# Mutational analysis of a minibinder against a DUF3168 domain-containing protein

The target was a DUF3168 domain-containing protein from Eggerthellaceae, and the sequence used may represent one domain of it. The binding site lay across its β-strands and adjoining loops, which presented charged, aromatic and small aliphatic side chains. All structures and binding effects below were computed, not measured.

Target sequence: MDARELRRLLLETGMEVHYGHFTGDHPMPYLTYREVGTRDMSADNRALVRTRRWDIDLYTRGKQPEASAKVEALLDAHGIRFSATEYEAADGAFLQTVYEVRLMA

Starting 70-residue binder: SEEEEERERREARERIQRLQELAKKLAKASKEERAELLKEIIRAVKENENIPPYQKLQLESVLKVIKKYQ

Modelled complex:
């Protein structure tokens, strides 16, 4: 699964989807996604299966189980394993849920 | 390496969580305690200048709390 396929998948949630991150104010809920820890062409002697790591960030005003359920159901439906970590903003303005995923290249 | 990447993510998470805890302390602090807490928080913020992009909004949130008590 590549970046275009991941974006297309995330858009099925009905939320806005953007690569990278926003700065400043943006209407919530929304999703961002970003490639992390990329393994490019192997020039070493390792014969490893290629995977790409992605962060999928869900931003909500407070806890919104319906929004996280949409993301998680979509990932589950496509057999994508994930780990999730929630970060509550110090000022209480938003909740950030970071889904870490590994996708076959 | 993958082990190094996971260590770096864990350490970045711990630094942001420490900042969030300090911000909570600032909100509960007496007037006498705030000056020292602000110094500690400002130092910790400077240590997080190279944070991962996904934590930038979390740092901005901490800065808003700091600004409220300056």
């Amino acid at each position: 699964m590549d970046a275009r396929e991941l974006r297309r998948l995330l858009l099925e949630t009905g939320m806005e989807v953007h690569y990278g991150h926003f700065t400043g104010d943006h209407p919530m809920p929304y999703l961002t996604y970003r490639e992390v820890g990329t393994r490019d062409m192997s020039a070493d002697n390792r014969a490893l299966v290629r995977t790409r790591r992605w962060d999928i960030d869900l931003y909500t005003r407070g806890k919104q189980p319906e929004a996280s359920a949409k993301v998680e159901a979509l990932l589950d439906a496509h057999g994508i394993r994930f780990s999730a970590t929630e970060y509550e903003a110090a000022d209480g303005a938003f909740l950030q849920t970071v889904y870490e995923v590994r996708l076959m290249a | 390496s993958e082990e190094e990447e996971e260590r770096e993510r864990r350490e970045a998470r711990e630094r942001i969580q420490r900042l969030q805890e300090l911000a909570k302390k600032l909100a509960k602090a007496s007037k006498e305690e705030r000056a020292e807490l602000l110094k500690e928080i400002i130092r910790a913020v400077k240590e997080n200048e190279n944070i991962p992009p996904y934590q930038k909004l979390q740092l901005e949130s901490v800065l808003k709390v700091i600004k409220k008590y300056q």

The binder initially met the target through helices 1 and 3. Helix 1 faced target Arg53, Asp55, Tyr87, Glu88, Glu100 and Arg102. Helix 3 lay against target Arg34, Tyr59, Phe94, Gln96 and the stretch from Tyr87 to Asp91. Each trial mutated the best design so far, termed the reference, and was compared with it.

## Trial 1: L57Y

If adopted, L57Y was predicted to hold the target far more weakly. Binder Leu57, in helix 3, had packed against target Tyr59 and Phe94, whereas the tyrosine variant could not be placed reliably. A larger, rigid ring with a polar tip may not have fitted against these aromatic residues.

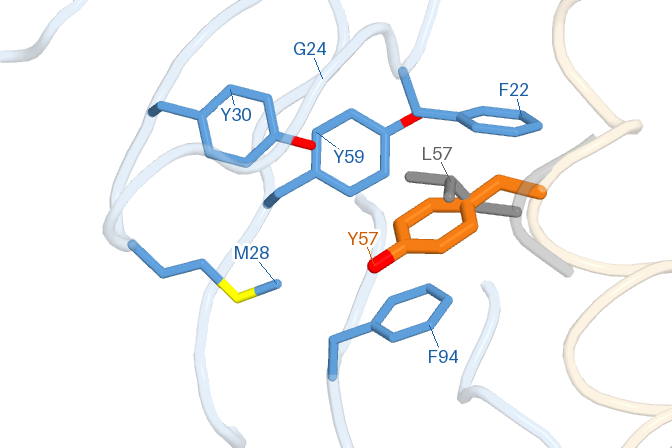
L57Y near target Tyr59 and Phe94, with the old side chain gray, the new one orange and target residues blue. In every panel, a dashed line is a polar contact in that particular model; the text goes by what most predictions agree on, which may be fewer bonds.

## Trial 2: Q58S/V65I

On evaluation, Q58S/V65I was predicted to bind far more weakly than the reference. Binder Gln58 had hydrogen-bonded to target Gln96 and the Tyr87 backbone while touching Tyr87 and Phe94. Binder Val65, further along helix 3, had rested on target Ala90 and Asp91. No dependable complex emerged. Serine was plausibly too short to replace glutamine, although the bulkier isoleucine could also have contributed.

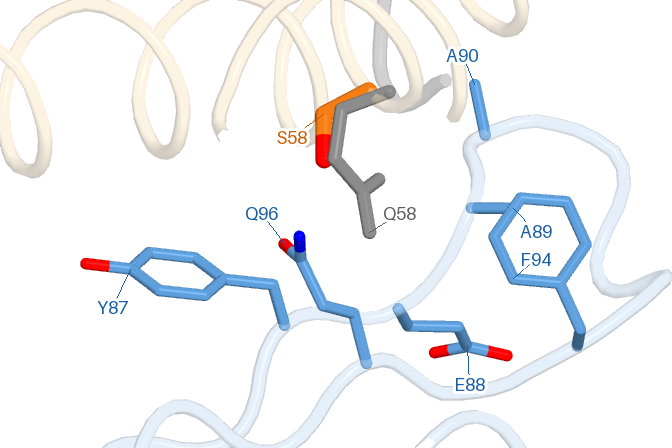
Q58S near target Tyr87, Phe94 and Gln96.

## Trial 3: R9N/S30P

In simulations, R9N/S30P was predicted to bind more favorably than the reference, which it replaced. Binder Arg9, in helix 1, had formed salt bridges with target Asp55 and Glu100 but lay near the like-charged Arg53. Asn9 instead hydrogen-bonded to target Arg34 and Asp55 and packed against Val36, while binder Arg13 gained a salt bridge to Asp55. Binder loop position 30 had no persistent contact with either side chain. Reduced repulsion or a stiffer loop might have helped, but the two mutations were not separated.

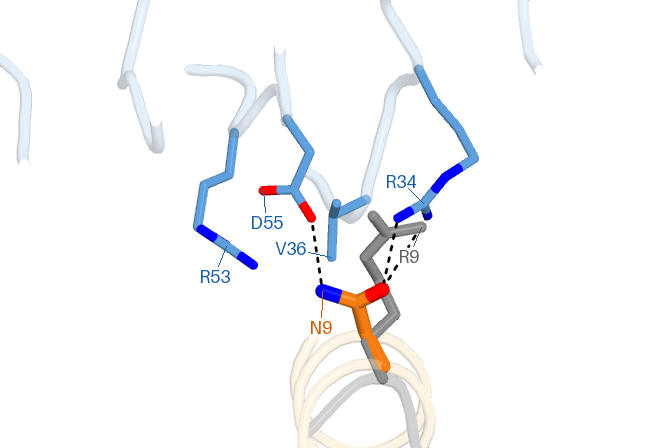
R9N near target Arg34, Val36, Arg53 and Asp55, with the old binder superimposed on the new pose.

## Trial 4: Y54Q/Q58Y

Introducing Y54Q/Q58Y greatly loosened the predicted grip on the target. In helix 3, binder Tyr54 had packed against target Arg34, and binder Gln58 had bonded to target Gln96 and the Tyr87 backbone. The variant's position was uncertain. Although the exchange preserved composition, it removed a flat surface from beside the arginine and put a bulky ring where an amide had fitted; either could have been costly.

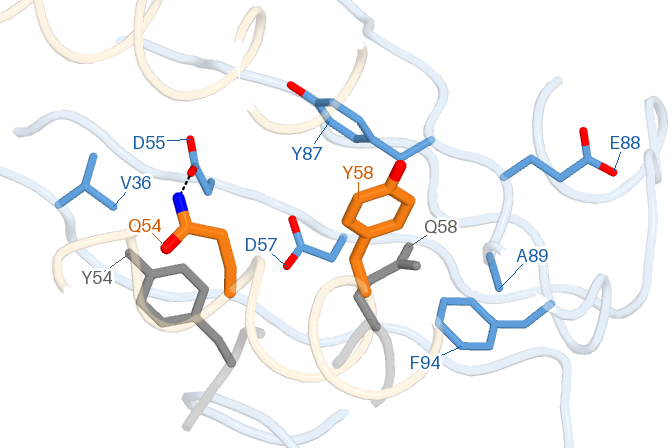
Q58Y and Y54Q near target Asp55, Asp57, Tyr87 and Phe94.

## Trial 5: Q20I

Q20I was computed to stabilize binding and became the reference. Binder Gln20, in helix 1, had hydrogen-bonded to the backbone of target Glu88, whereas Ile20 packed against Ala90. Elsewhere, binder Glu5 reached target Gly37, binder Glu6 paired with target Arg53, and binder Ser61 lost its hydrogen bonds to target Asp91. Nonpolar packing on the alanine, together with these adjustments, apparently outweighed the polar contacts given up.

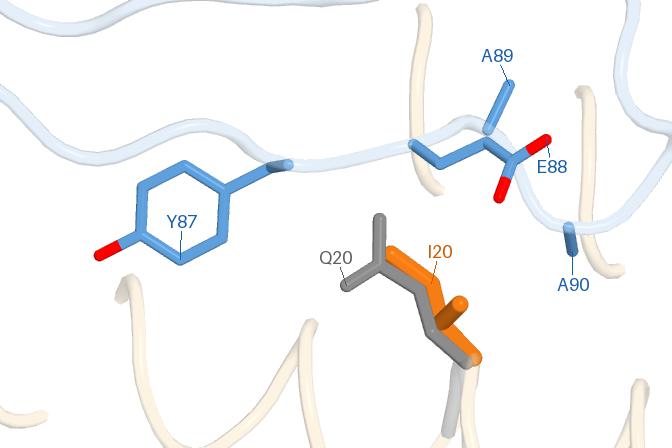
Q20I near target Glu88, Ala89 and Ala90.

## Trial 6: N9R/R13F/A27K/I41L

With N9R/R13F/A27K/I41L, the target was expected to be held more tightly, and this variant became the reference. The restored binder Arg9 traded asparagine's hydrogen bonds for a salt bridge to target Asp55 and packed against Val36, Asp55 and Glu100. Binder Arg13 had paired with target Asp55 and Asp57 and touched Val98, but sat near the positive Arg34; Phe13 packed against Tyr87 and Val98.

At the end of helix 1, binder Lys27 reached the backbone of target Ala90, where alanine had made no lasting contact. Binder position 41, in helix 2, remained outside the interface. Binder Glu5 lost its contact with target Gly37, and binder Glu6 its salt bridge to target Arg102. Covering a hydrophobic patch while keeping Asp55 paired was a plausible benefit, but no single mutation could be credited.

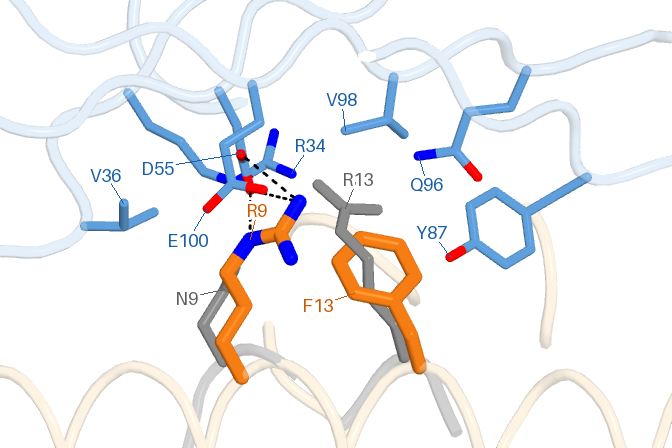
R13F and N9R near target Val36, Asp55, Tyr87, Val98 and Glu100.

## Trial 7: E2R/I20L/Q58I/V65N

When evaluated, E2R/I20L/Q58I/V65N showed far weaker predicted binding than the reference and no credible docked arrangement. Binder Glu2, at the start of helix 1, had formed salt bridges with target Arg39, Arg53 and Arg102, which would probably repel an arginine. Binder Ile58 also lacked glutamine's hydrogen-bonding amide, and the mutations at binder positions 20 and 65 altered side chains that had rested on target Ala90.

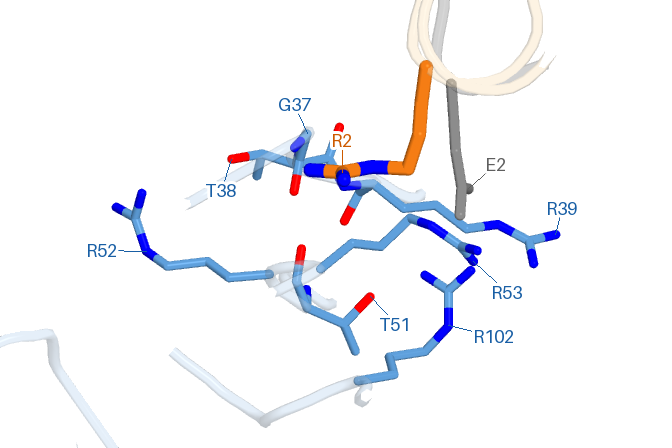
E2R near target Arg39, Arg53 and Arg102, with the variant superimposed on the earlier pose.

## Trial 8: I51L

The simulated I51L variant was expected to bind about as favorably as the reference, which was retained. Neither isoleucine nor leucine at this binder loop position kept contact with the target. Binder Ser61 lost its packing against target Ala90 without evident cost.

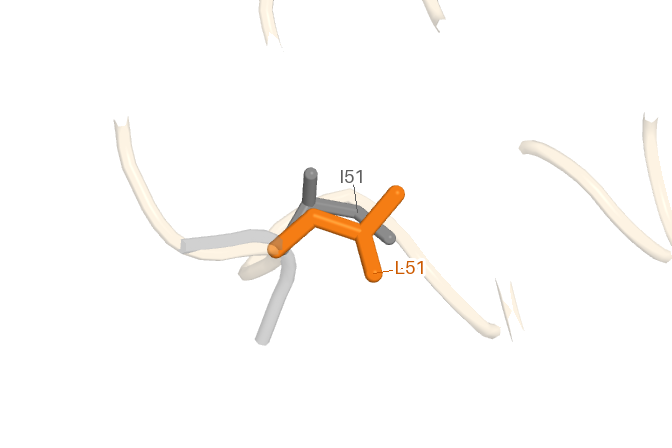
I51L, with no target residue close enough to be drawn.

## Trial 9: F13M/K64Y

Placing F13M/K64Y on the reference sharply weakened its modelled grip. Binder Met13 kept phenylalanine's contact with target Tyr87 but lost Val98, and binder Arg9 no longer packed against target Asp55. In helix 3, binder Tyr64 touched target Asp91 as lysine had. Poorer hydrophobic coverage or the loss of a positive charge beside the aspartate could have accounted for the decline.

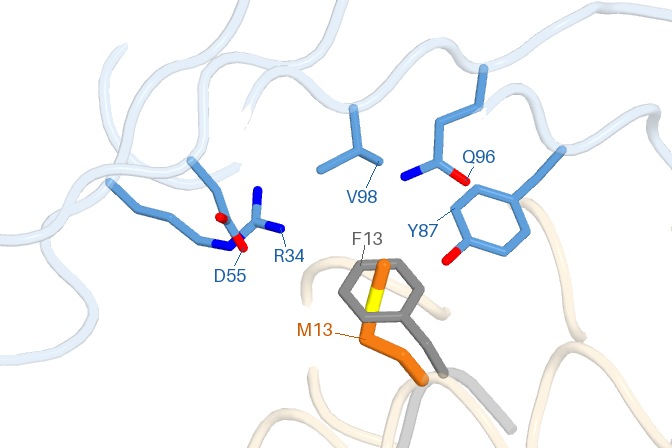
F13M near target Tyr87 and Val98.

## Trial 10: A23L/K24L/P53Q/Q58K

A23L/K24L/P53Q/Q58K was predicted to be strongly destabilizing for binding, and its placement was unresolved. In the reference, binder Ala23 had grazed target Ala90, binder Lys24 had paired with target Glu88, and binder Pro53 had rested on target His21. Leucine could not preserve that salt bridge, and lysine at binder position 58 could not accept hydrogen bonds as glutamine could. The individual effects remained unknown.

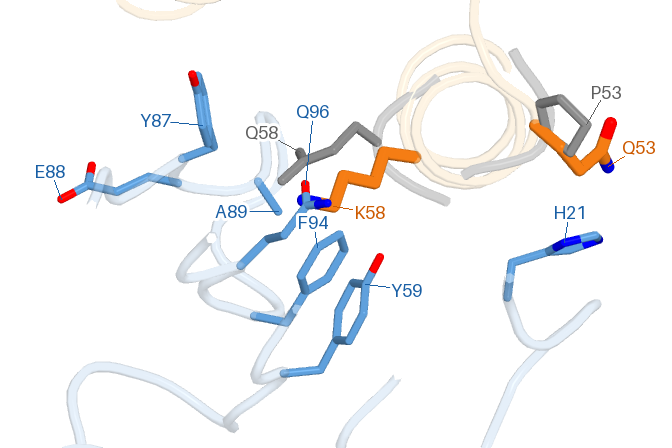
Q58K and P53Q near target His21, Tyr87, Phe94 and Gln96, with the variant superimposed on the earlier pose.

## Trial 11: E5M/Q17L/I20A/Y54R

Adopting E5M/Q17L/I20A/Y54R was expected to leave the target far more weakly held. Binder Arg54 formed salt bridges with target Asp55 and Asp57, but placed a positive charge beside Arg34, where tyrosine had packed. Binder Ala20 only brushed target Ala90, and binder Arg9 now lay near target Arg53. Binder positions 5 and 17 had little contact before or after. The new salt bridges apparently did not offset the repulsion and reduced packing.

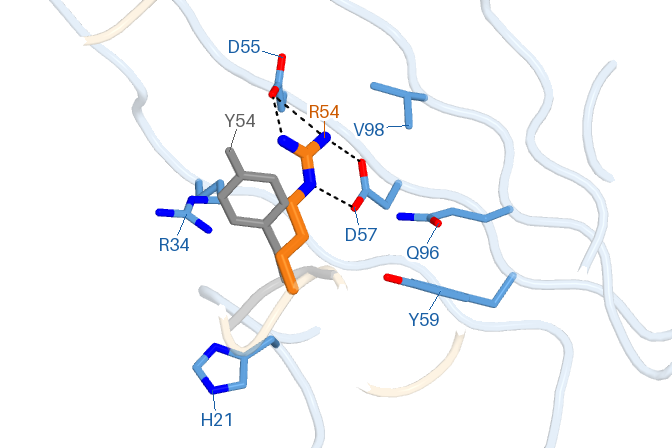
Y54R near target Arg34, Asp55 and Asp57.

## Trial 12: L37I

Evaluation of L37I predicted roughly the same binding strength as the reference, and it was not carried forward. Binder position 37, in helix 2, had no sustained target contact with either residue, consistent with a conservative exchange outside the interface.

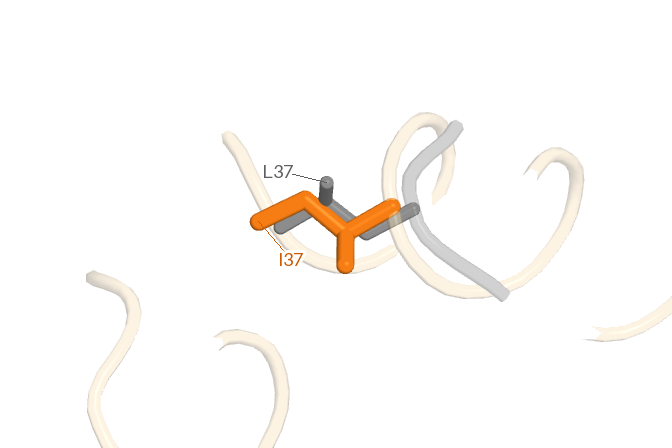
L37I, with no target residue near enough to be shown.

## Trial 13: F13R/I20R/Y54R/Q58P

In the modelled complex, F13R/I20R/Y54R/Q58P bound far less favorably than the reference. Binder Arg13 paired with target Asp55 and Glu100 but lost Val98. Binder Arg20 left target Ala90 to touch Tyr87 and hydrogen-bond with Gln96 and the Glu88 backbone. Binder Arg54 paired with target Asp55, again beside the like-charged Arg34. Binder Pro58 lost glutamine's hydrogen bonds and may have distorted helix 3. The added polar contacts seemingly could not compensate.

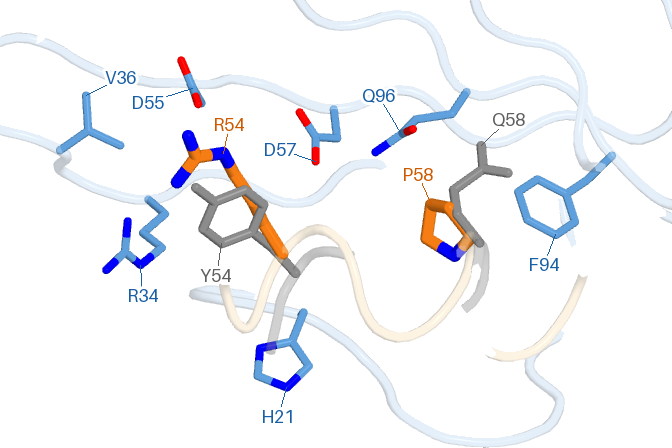
Y54R and Q58P near target Arg34, Asp55, Phe94 and Gln96.

## Trial 14: L57I

Grafting L57I onto the reference left its predicted grip essentially unchanged, and the reference was kept. Binder Ile57 packed against target Tyr59 and Phe94 as leucine had. Binder Ser61 exchanged packing on target Ala90 for hydrogen bonds to Asp91. Together with L57Y, this suggested that an aliphatic side chain of leucine's size mattered more than its exact branching.

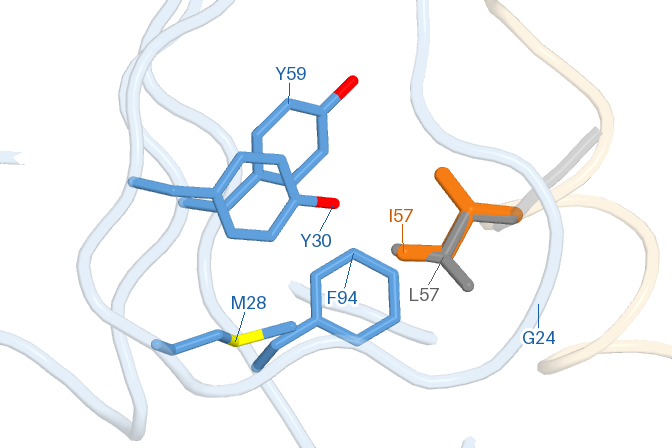
L57I near target Tyr59 and Phe94.

## Trial 15: E2K/E5Q/Y54E/Q58N

The computed effect of E2K/E5Q/Y54E/Q58N on binding was strongly destabilizing. Binder Lys2 lost glutamate's salt bridges to the target's arginines, and binder Gln5 lost an already marginal contact. Binder Glu54 replaced packing on target Arg34 with a salt bridge. The shorter binder Asn58 kept target Phe94 and Gln96 but missed the Tyr87 backbone, and binder Phe13 lost target Val98. With both helices affected, the cause could not be localized.

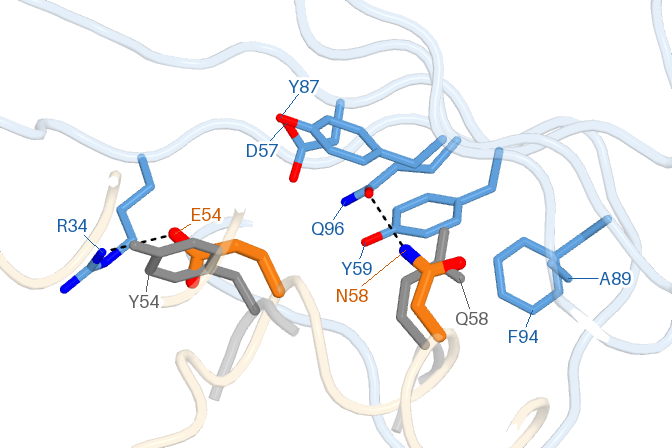
Q58N and Y54E near target Arg34, Tyr87, Phe94 and Gln96.

## Trial 16: E6S/R9K/K24R/Y54D

Were E6S/R9K/K24R/Y54D adopted, the predicted hold on the target would be far weaker. Binder Ser6 reduced a salt bridge with target Arg53 to a hydrogen bond, although binder Glu5 now paired with that arginine. Binder Lys9 paired with target Asp55 and Glu100, but lost arginine's packing and approached Arg53. Binder Arg24 preserved the salt bridge to target Glu88. Binder Asp54 touched and paired with target Arg34 but lay near the negative Asp55. Repulsion and lost packing may both have contributed.

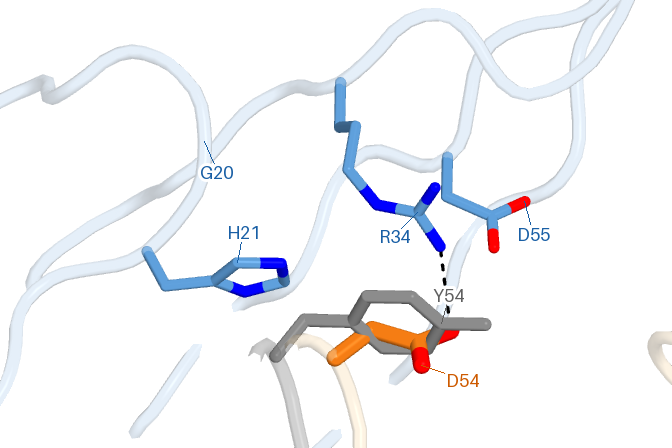
Y54D near target Arg34 and Asp55.

## Trial 17: F13W/I20L/P53E/L57P

Once evaluated, F13W/I20L/P53E/L57P was predicted to bind more weakly than the reference, and its pose shifted. Binder Trp13 kept target Tyr87 but lost Val98, while binder Leu20 still met target Ala90. Binder Glu53 hydrogen-bonded to target His21 and took over packing on Arg34 from binder Tyr54. Binder Pro57 touched target Phe22 as well as Tyr59 and Phe94, and binder Arg9 lost packing on target Val36 and Asp55. Moving a proline deeper into helix 3 may have caused the rearrangement, though this was not tested alone.

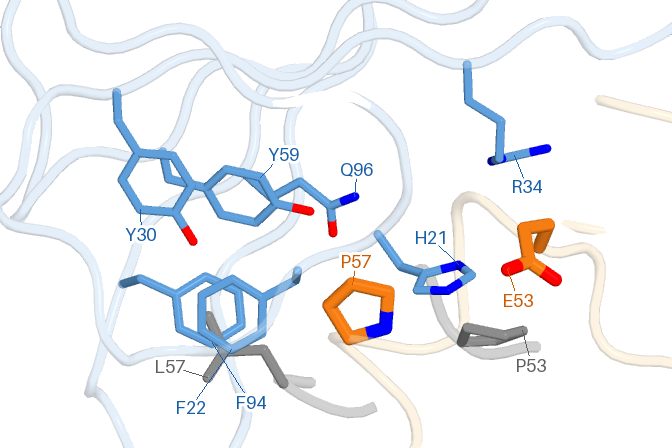
L57P and P53E near target His21, Phe22, Arg34, Tyr59 and Phe94.

## Trial 18: Y54D

In simulations, Y54D alone was predicted to bind far less favorably than the reference. Binder Asp54 gained a salt bridge to target Arg34, but lost tyrosine's packing and lay close to the like-charged Asp55. Binder Arg9 and Phe13 also lost packing on target Asp55 and Val98, respectively. This mutation was therefore sufficient for a large predicted loss. Because arginine and glutamate had also appeared here in poor variants, this mixed-charge surface seemed better suited to a neutral aromatic ring.

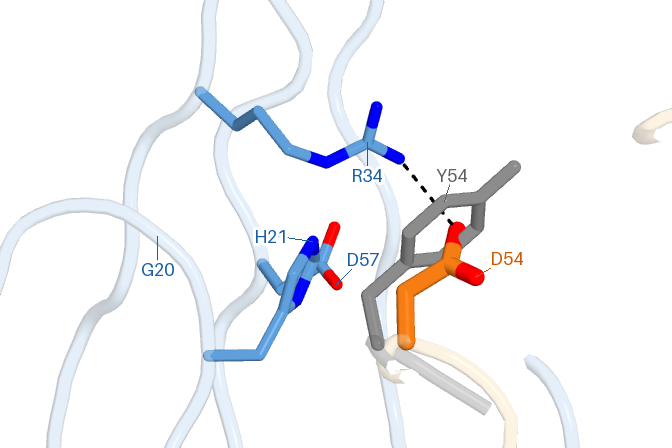
Y54D near target Arg34 and Asp57.

## Trial 19: E2Q/I20H/L57W/S61Y

Adding E2Q/I20H/L57W/S61Y greatly loosened the predicted grip, and no trustworthy complex was obtained. Binder Gln2 removed the charge facing the target's arginines, and binder His20 put a polar ring where isoleucine had met target Ala90. Binder Trp57 and Tyr61 added bulk where leucine had met target Tyr59 and Phe94 and serine had fitted against Ala89 and Ala90. Crowding was plausible, as with L57Y, but was not isolated.

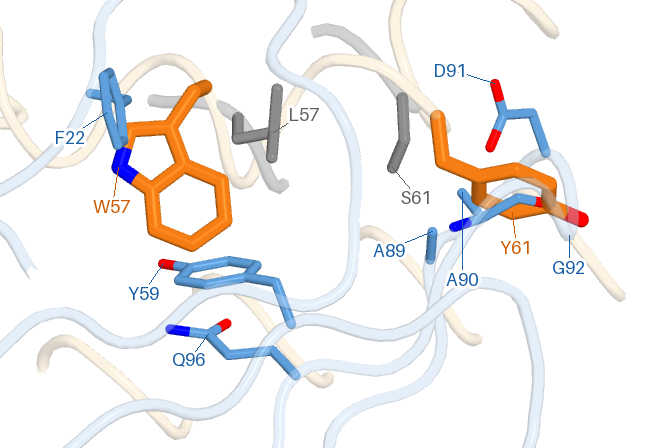
L57W and S61Y near target Tyr59, Ala89 and Ala90, with the variant superimposed on the earlier pose.

## Final design and interface preferences

The best design was that of trial 6, which differed from the start by R13F/Q20I/A27K/S30P/I41L. It was predicted to bind far better than the starting binder, with a confidently modelled interface.

Final binder sequence: SEEEEERERREAFERIQRLIELAKKLKKAPKEERAELLKELIRAVKENENIPPYQKLQLESVLKVIKKYQ

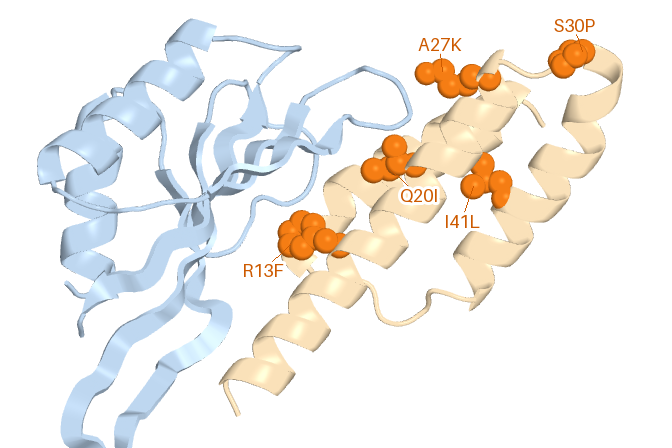
The final complex, with the target pale blue, the binder pale orange and side chains that differ from the start as orange spheres.

On binder helix 3, the predictions favored Tyr54 against target Arg34 and leucine or isoleucine at position 57 against target Tyr59 and Phe94, both supported by single mutations. They also favored binder Gln58, which reached target Gln96 and the Tyr87 backbone; every variant lacking it fared far worse, although each carried other mutations. Compact binder Ser61 and Val65 lined the target loop at Ala89 to Asp91.

On binder helix 1, the predictions favored isoleucine over glutamine at position 20, against target Ala90. Evidence from combined mutations supported binder Phe13 over target Tyr87 and Val98, and acidic binder Glu2 and Glu6 facing the arginine cluster around target Arg53. Binder Arg9, Lys24 and Lys27 complemented target Asp55, Glu88 and the Ala90 backbone, respectively.

The predictions argued against charge at binder position 54, large aromatics at 57 and, less directly, positive charge at 2 or replacement of Gln58. Overall, they favored well-fitted packing and matched charges, and disfavored salt bridges gained at the expense of packing or beside a like charge.